# Side-chain requirements for a minibinder against octopus KCTD6

The site considered here, on the octopus BTB/POZ domain-containing protein KCTD6, mixes many acidic side chains with several lysines and a set of hydrophobic residues. A binder must compensate the charged groups it strips of water while also fitting the nonpolar surface.

Target sequence: MADRRIVKLNVGGMFYTTTRETLLSQPDTLFYEILSKESNWPRDERGSYFVDRDGHLFRYVLNFMRTSKLLLPNGFRELLMLKEEADYFEIDSLLQRIETLDQNRKKHCRSRRKKSFHSSLEVLNLNRSDFELIGDSEWWEG

Starting design, a two-helix minibinder of 72 residues: SSSKFRKYLIKKFFKYLRILKKLFKILKILKKLIAKAGGSGKEELKEAYEKAMEKAKRYKRWIAKIAAKLAQ

Here is the predicted structure of the unmutated complex.
């Protein structure tokens, strides 16, 4: 349901005002933690939720949550940095859009160097014992 | 952290693990299809593989973040 309660954010010294509905529009983002009463997320002296991230880039993250569209000015040159912000806020849909833009820009420059099955598995660094501790036996059958 | 917030984190952790498990199944299938593909469809399959791999990498990072919070 629409939750129009006002939320004030301080992102790296840039102040934003929006709604809970906007911030929770995408599933399972960091904003579910930030807005959780139980997390005791830090506040600045004004009472705004403080997020120690790039405040200028946050406008694009927020507008994505407002519109579900990644709209960037022509000649935008900070896509890698924006990707890092999307990852920090755990916004899967935004990362997907950024990766699609990257892939389109690099159509003629595809390289096997970017595709390492072993590197990806090593980065995962998960093993069967991790899953046994949490009791989800179905993971390692795949 | 409170027991309610800890329960939230545990639910999120298991949700991300289910997503990651589905991604591993998808990657396994795509690997088999790429091995059998002729030239015309192979490039699309490789693109799908890359997309699924990037998604798996980020869910792993986010799972690790949750695990670190639960360990404290």

None of these binders has been made or assayed; all structures and outcomes are computed. Each variant is built on the baseline, the best design so far. Target residues are labelled as such, and all others belong to the binder.

## 1. Positions 12 and 46

In helix 1, p.Lys12Arg replaces a salt-bridge partner of target Glu90; in helix 2, p.Lys46Ala removes a side chain with no lasting contact. Predicted affinity decreases sharply. Arg12 keeps the bridge and meets target Asp28, but the binder shifts and Lys65 loses its hydrogen bond to the backbone of target Tyr88. The bulkier cation may fit poorly, although the two changes are not separated.

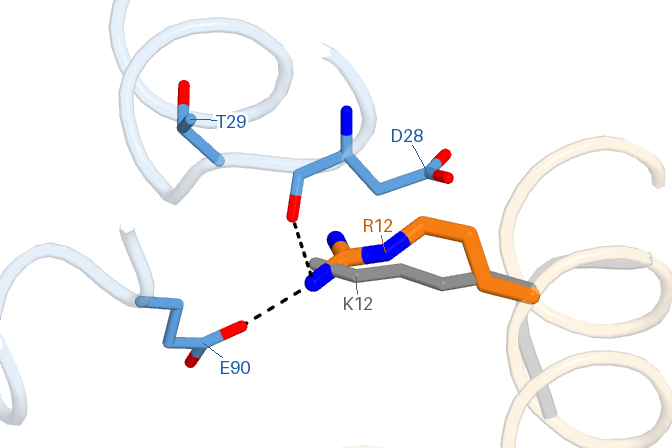
p.Lys12Arg near target Asp28 and Glu90, with the old side chain gray, the new one orange and target residues blue. Dashes in these pictures mark polar contacts in a single prediction; the description keeps to bonds found in a majority of the models.

## 2. Positions 12, 31, 49 and 51

Here p.Lys12Tyr alters the same bridge, p.Tyr49Phe a contact with target Phe117, and p.Lys31Arg and p.Lys51Arg two residues without stable partners. The variant is a far poorer predicted binder and cannot be placed reliably. Losing the charge beside target Glu90 is one plausible cause.

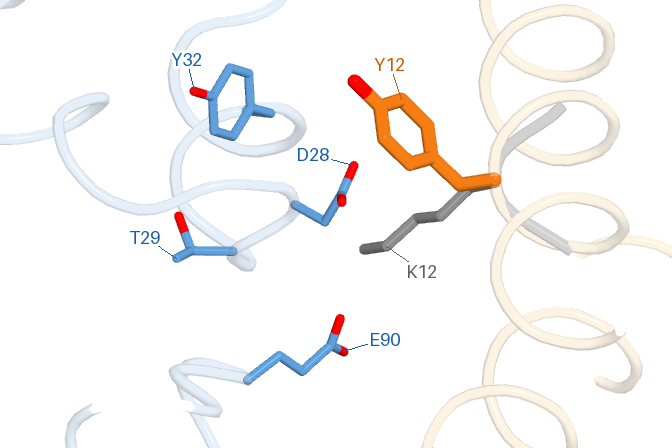
p.Lys12Tyr, overlaid on the baseline near target Asp28 and Glu90.

## 3. Positions 5 and 15

In helix 1, p.Phe5Met replaces a ring lying against target Glu33, Glu38 and Ser39, while p.Lys15Arg replaces a salt-bridge partner of target Asp28. Predicted affinity increases, and both changes enter the baseline. Met5 rests on target Glu33 and hydrogen-bonds through its backbone to target Glu38; Arg15 preserves the bridge. As the binder shifts, Glu54 pairs with target Lys83 and Glu47 leaves target Arg110. Flexible methionine or arginine's broad charged group may seat the helix better.

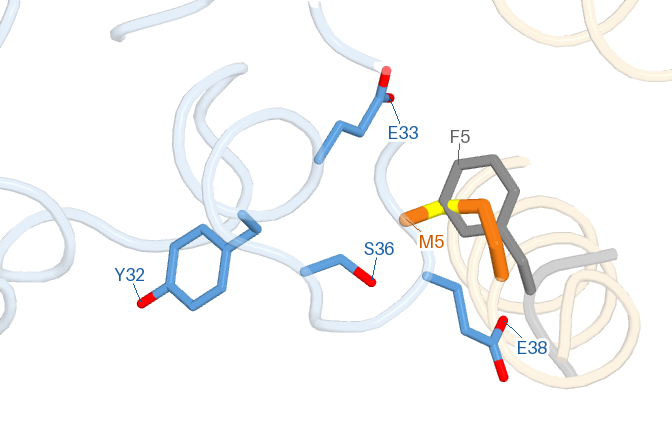
p.Phe5Met beside target Glu33 and Glu38.

## 4. Positions 22 and 55

The change p.Lys22Glu alters a contact with target Leu133, and p.Lys55Arg a salt bridge to target Asp92. Predicted affinity is essentially unchanged, so the baseline stands. Glu22 disengages, whereas Arg55 keeps the bridge and reaches target Gln96, and Tyr59 hydrogen-bonds to target Asp92. Gains and losses may cancel.

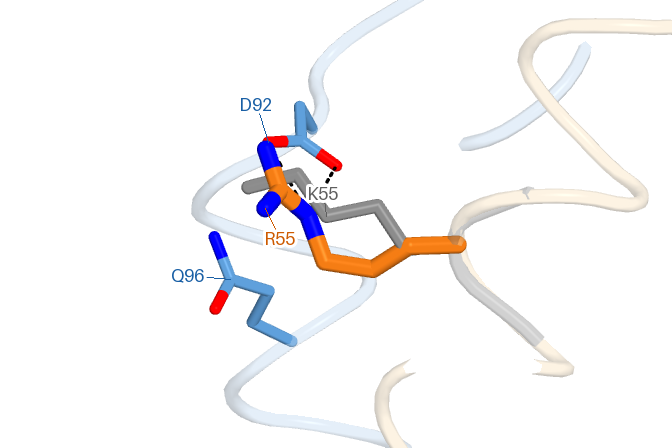
p.Lys55Arg with target Asp92 and Gln96.

## 5. Positions 15, 22, 58 and 61

This variant replaces cations paired with target Asp28 (p.Arg15Asp), target Asp92 and Glu99 (p.Arg58Met) and target Asp87 (p.Arg61Lys), adding p.Lys22Leu beside target Leu133. It is expected to be a much weaker binder, with no dependable bound geometry. Removing or reversing positive charge opposite carboxylates probably contributes.

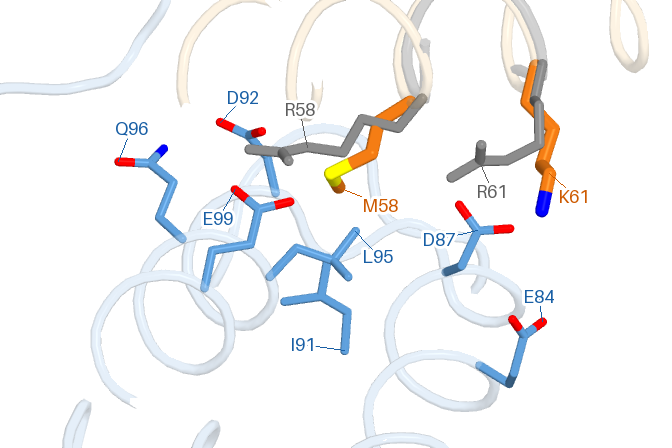
p.Arg58Met and p.Arg61Lys, superposed near target Asp87, Asp92 and Glu99.

## 6. Positions 8 and 47

The changes are p.Tyr8Asp and p.Glu47Met. Tyr8 hydrogen-bonds to target Asp28 and lies against target Tyr32, while Glu47 pairs with target Lys107. The combination is computed to be highly unfavorable, leaving the binder's position uncertain. Aspartate may repel the nearby acid, and methionine cannot form a salt bridge.

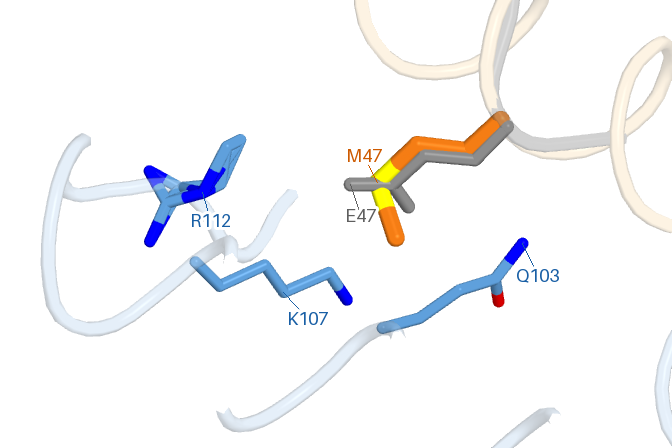
p.Glu47Met, overlaid near target Gln103 and Lys107.

## 7. Positions 23 and 48

With p.Leu23Lys and p.Ala48Ser, polar groups replace a leucine that grazes target Ile134 and an alanine against target Trp139. Predicted affinity decreases greatly, and no trustworthy complex emerges. These hydrophobic neighbors probably offer little compensation for dehydrating an amine or hydroxyl.

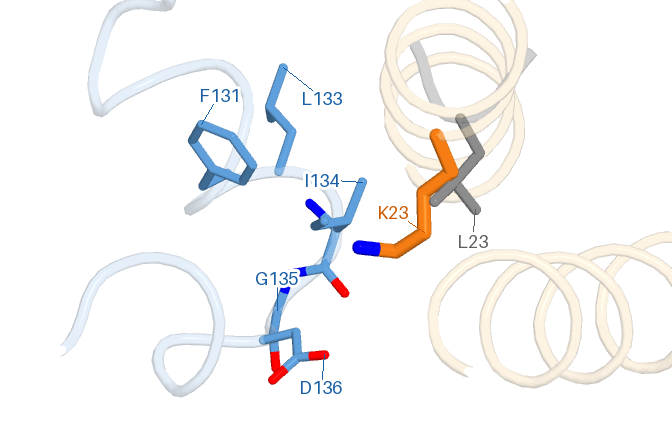
p.Leu23Lys, superposed near target Leu133 and Ile134.

## 8. Positions 2 and 61

In the N-terminal loop, p.Ser2Asn alters a marginal contact with target Glu38; in helix 2, p.Arg61Trp replaces the cation paired with target Asp87. A much weaker binder is expected. Its contacts are unresolved, but trading a salt bridge for a bulky indole seems the likelier cause.

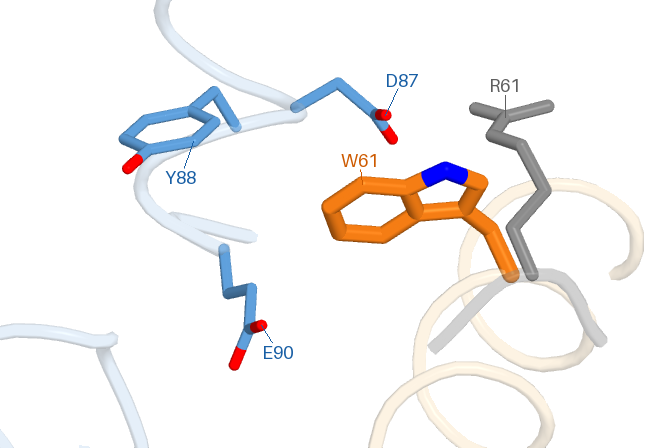
p.Arg61Trp, overlaid near target Asp87 and Tyr88.

## 9. Positions 8 and 29

The change p.Tyr8Thr shortens the side chain that meets target Asp28 and Tyr32, and p.Ile29Leu reshapes one that brushes target Leu126. The result is a poorer predicted binder. Neither new residue holds a contact, and Lys12 loses target Asp28, although Tyr16 gains a hydrogen bond to target Glu90. Threonine's hydroxyl presumably lacks the reach of tyrosine's.

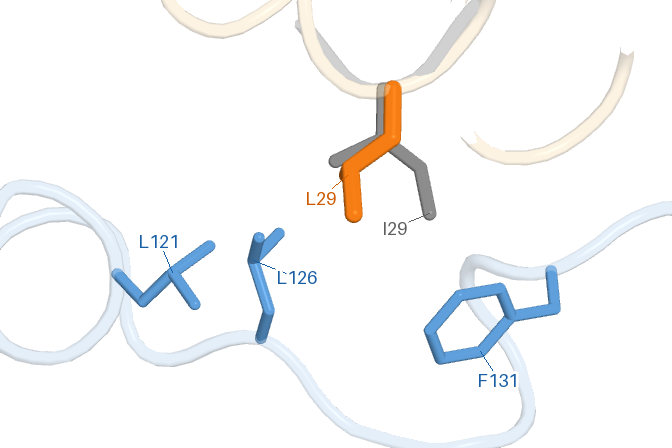
p.Ile29Leu near target Leu126 and Phe131.

## 10. Positions 4, 8, 15 and 22

Along helix 1, p.Lys4Asn alters a contact with target Glu38, p.Tyr8His and p.Arg15Tyr replace partners of target Asp28, and p.Lys22Tyr faces target Leu133. Together they are computed to be strongly unfavorable, and the binding mode is undetermined. Disrupted pairing around target Asp28 may be responsible.

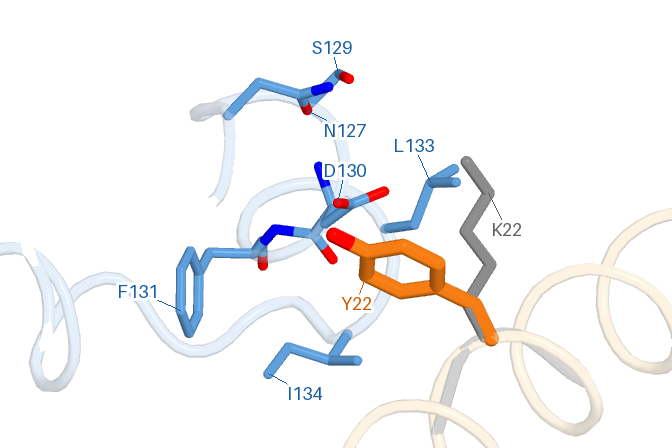
p.Lys22Tyr, superposed near target Asp130 and Leu133.

## 11. Positions 5 and 50

Here p.Met5Gln replaces the methionine resting on target Glu33, and p.Glu50Arg reverses a charge just within reach of target Gln103. Predicted affinity decreases. Gln5 only skims target Glu38, Arg50 stays peripheral, Tyr8 moves from target Tyr32 to target Glu33, and Lys12 loses target Asp28. Methionine's nonpolar surface may help hold helix 1 in register.

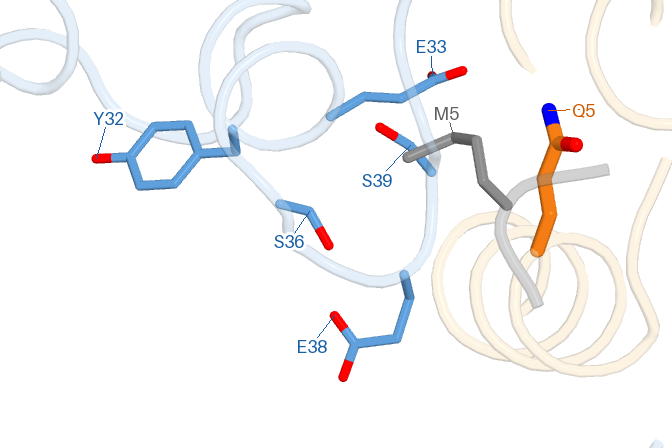
p.Met5Gln near target Glu33 and Glu38.

## 12. Positions 8, 12, 30 and 48

This variant combines p.Tyr8Trp beside target Tyr32, p.Lys12Thr at salt bridges to target Glu33 and Glu90, p.Ala48Met against target Trp139, and p.Leu30Val at an unengaged position. It is a far poorer predicted binder, with no settled orientation. Lost charge and crowding by larger side chains are both plausible causes.

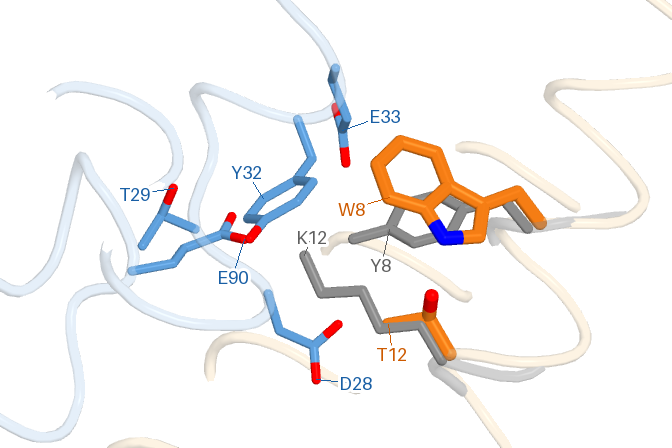
p.Tyr8Trp and p.Lys12Thr, overlaid near target Asp28, Tyr32 and Glu90.

## 13. Positions 17, 46, 47 and 59

The changes p.Leu17Gln and p.Lys46Glu affect residues without persistent contacts, p.Glu47Asp shortens the partner of target Lys107, and p.Tyr59Phe removes a hydroxyl beside target Asp92. The set is computed to be favorable and joins the baseline. Asp47 keeps its bridge and now lies against target Gln103, while Phe59 retains the ring contact. Elsewhere, Glu50 pairs with target Lys106 and Leu30 meets target Leu126. A more acidic start to helix 2 may suit the target's lysines, but no single change can be credited.

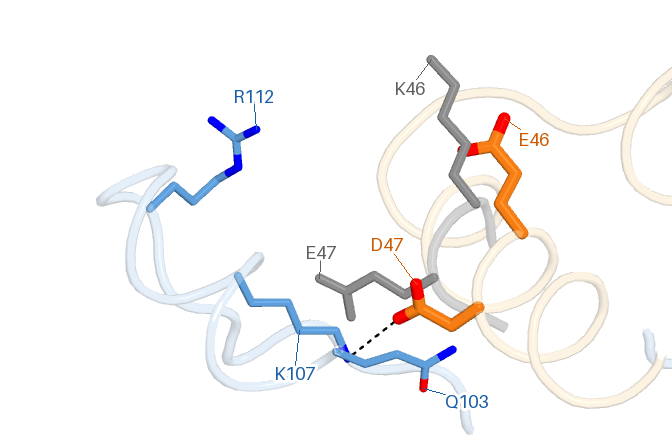
p.Glu47Asp and p.Lys46Glu with target Gln103, Lys107 and Arg112.

## 14. Positions 8, 15, 22 and 33

At target Asp28, p.Tyr8His and p.Arg15Tyr recur, now with p.Lys22Gln against target Leu133 and p.Leu33Met against target Leu124. Predicted affinity decreases steeply, and the interface cannot be assigned. The resemblance to variant 10 suggests that the shared changes matter, although both variants also lose Lys22.

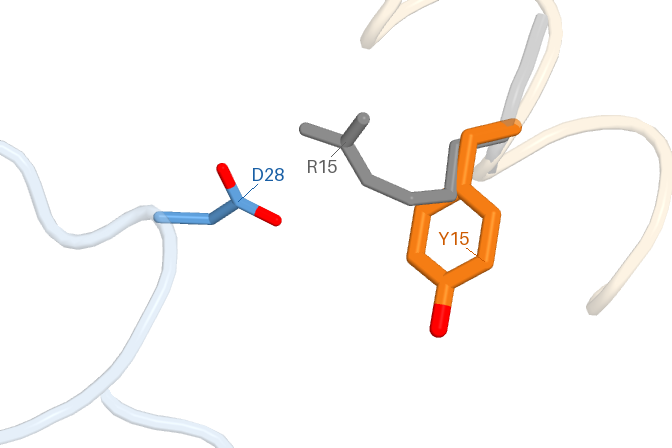
p.Arg15Tyr, superposed near target Asp28.

## 15. Positions 19, 29, 52 and 54

Aromatic rings replace residues that graze target Leu133 (p.Ile19Trp) or lie against target Leu126 (p.Ile29Trp) and target Ile134 (p.Ala52Phe). Meanwhile, p.Glu54Lys reverses a charge paired with target Lys83 but close to target Glu99. The variant is expected to be a far weaker binder and lacks a credible placement. Overpacking and the lost bridge may outweigh any relief of repulsion.

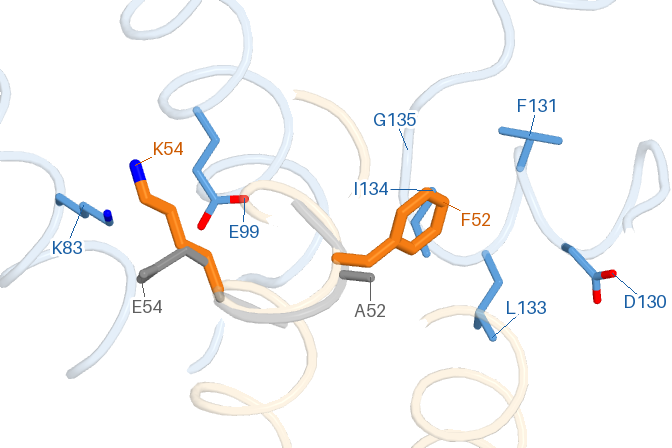
p.Ala52Phe and p.Glu54Lys, overlaid near target Lys83, Glu99 and Ile134.

## 16. Positions 16, 26, 51 and 62

The changes are p.Tyr16Asn against target Asp28, p.Ile26Arg against target Leu126 and Ile134, p.Lys51Glu at a hydrogen bond to target Thr100, and p.Trp62Lys. Trp62 hydrogen-bonds to target Asp87 and covers target Glu90, Asp92 and Leu95. This set is computed to be very unfavorable, with no reliable arrangement. Several well-connected residues disappear together, so the cost may be shared.

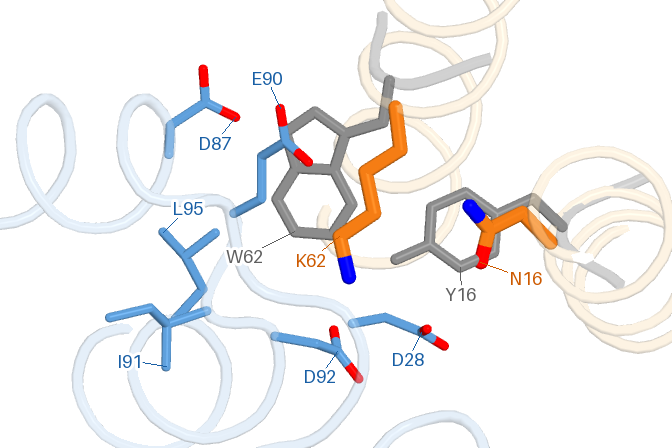
p.Trp62Lys and p.Tyr16Asn, superposed near target Asp28, Asp87 and Leu95.

## 17. Positions 15 and 44

Here p.Arg15Tyr, at the bridge to target Asp28, accompanies p.Glu44Leu against target Trp139. A much poorer predicted binder results, its position unresolved. Leucine might seem suited to an indole, so suspicion falls on Tyr15, present in variants 10 and 14 but never tried alone.

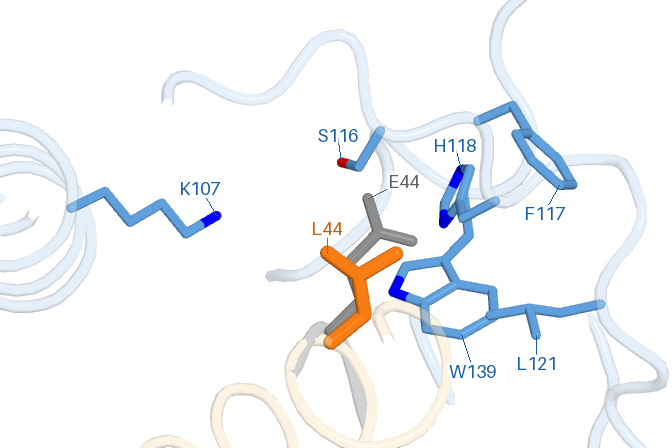
p.Glu44Leu, overlaid near target Phe117 and Trp139.

## 18. Positions 4, 12, 44 and 52

Charges are reversed near target Glu38 (p.Lys4Glu), target Asp28 and Glu90 (p.Lys12Glu) and target Trp139 (p.Glu44Arg), while p.Ala52Arg enlarges a residue against target Ile134. Predicted affinity decreases drastically, and no well-defined complex is obtained. Repulsion between acids and crowding at position 52 could both contribute.

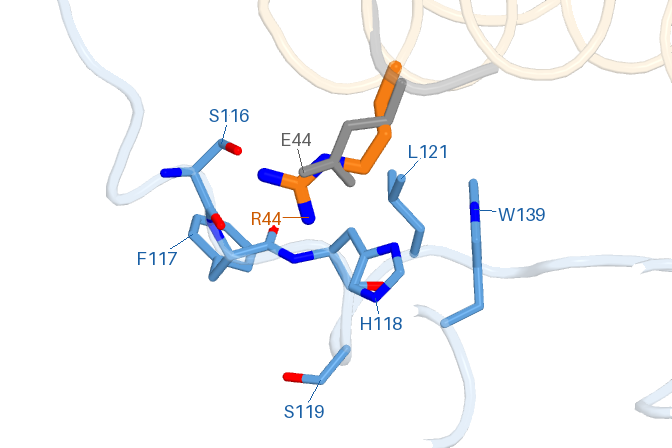
p.Glu44Arg, superposed near target Phe117 and Trp139.

## The resulting design and what the predictions favor

The best design is variant 13, which carries p.Phe5Met, p.Lys15Arg, p.Leu17Gln, p.Lys46Glu, p.Glu47Asp and p.Tyr59Phe. It is a better predicted binder than the start, and its interface is modelled with confidence.

Final sequence: SSSKMRKYLIKKFFRYQRILKKLFKILKILKKLIAKAGGSGKEELEDAYEKAMEKAKRFKRWIAKIAAKLAQ

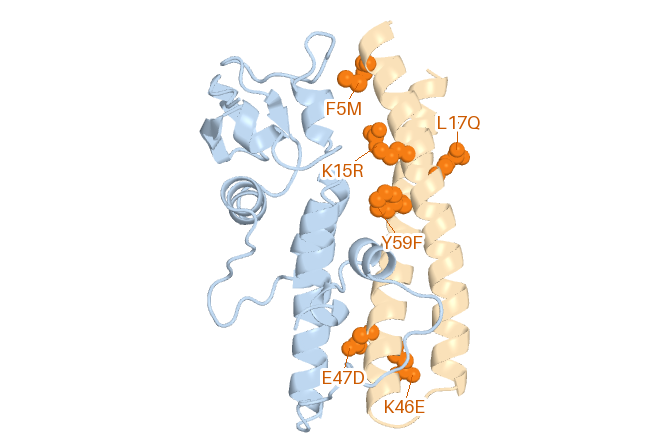
The final complex, with the target pale blue, the binder pale orange and side chains differing from the start as orange spheres.

Because every variant combines changes, preferences at single positions remain inferences. In helix 1, the predictions favor flexible Met5 against target Glu33, with Tyr8, Lys12 and Arg15 around target Asp28. In helix 2, the cations Lys55, Arg58, Arg61 and Lys65 surround Trp62 and pair with target Asp87, Glu90, Asp92 and Glu99. The charge pattern reverses where Asp47, Glu50 and Glu54 meet the target's lysines. Aliphatic Leu23, Ile26, Ile29, Leu30 and Leu33, with small Ala52, cover the hydrophobic surface from target Leu124 to Ile134.

The predictions disfavor replacing Tyr8 or Lys12, even with similar residues, and removing the cations that face target acids. They also argue against placing new charges or much larger side chains at the aliphatic contacts.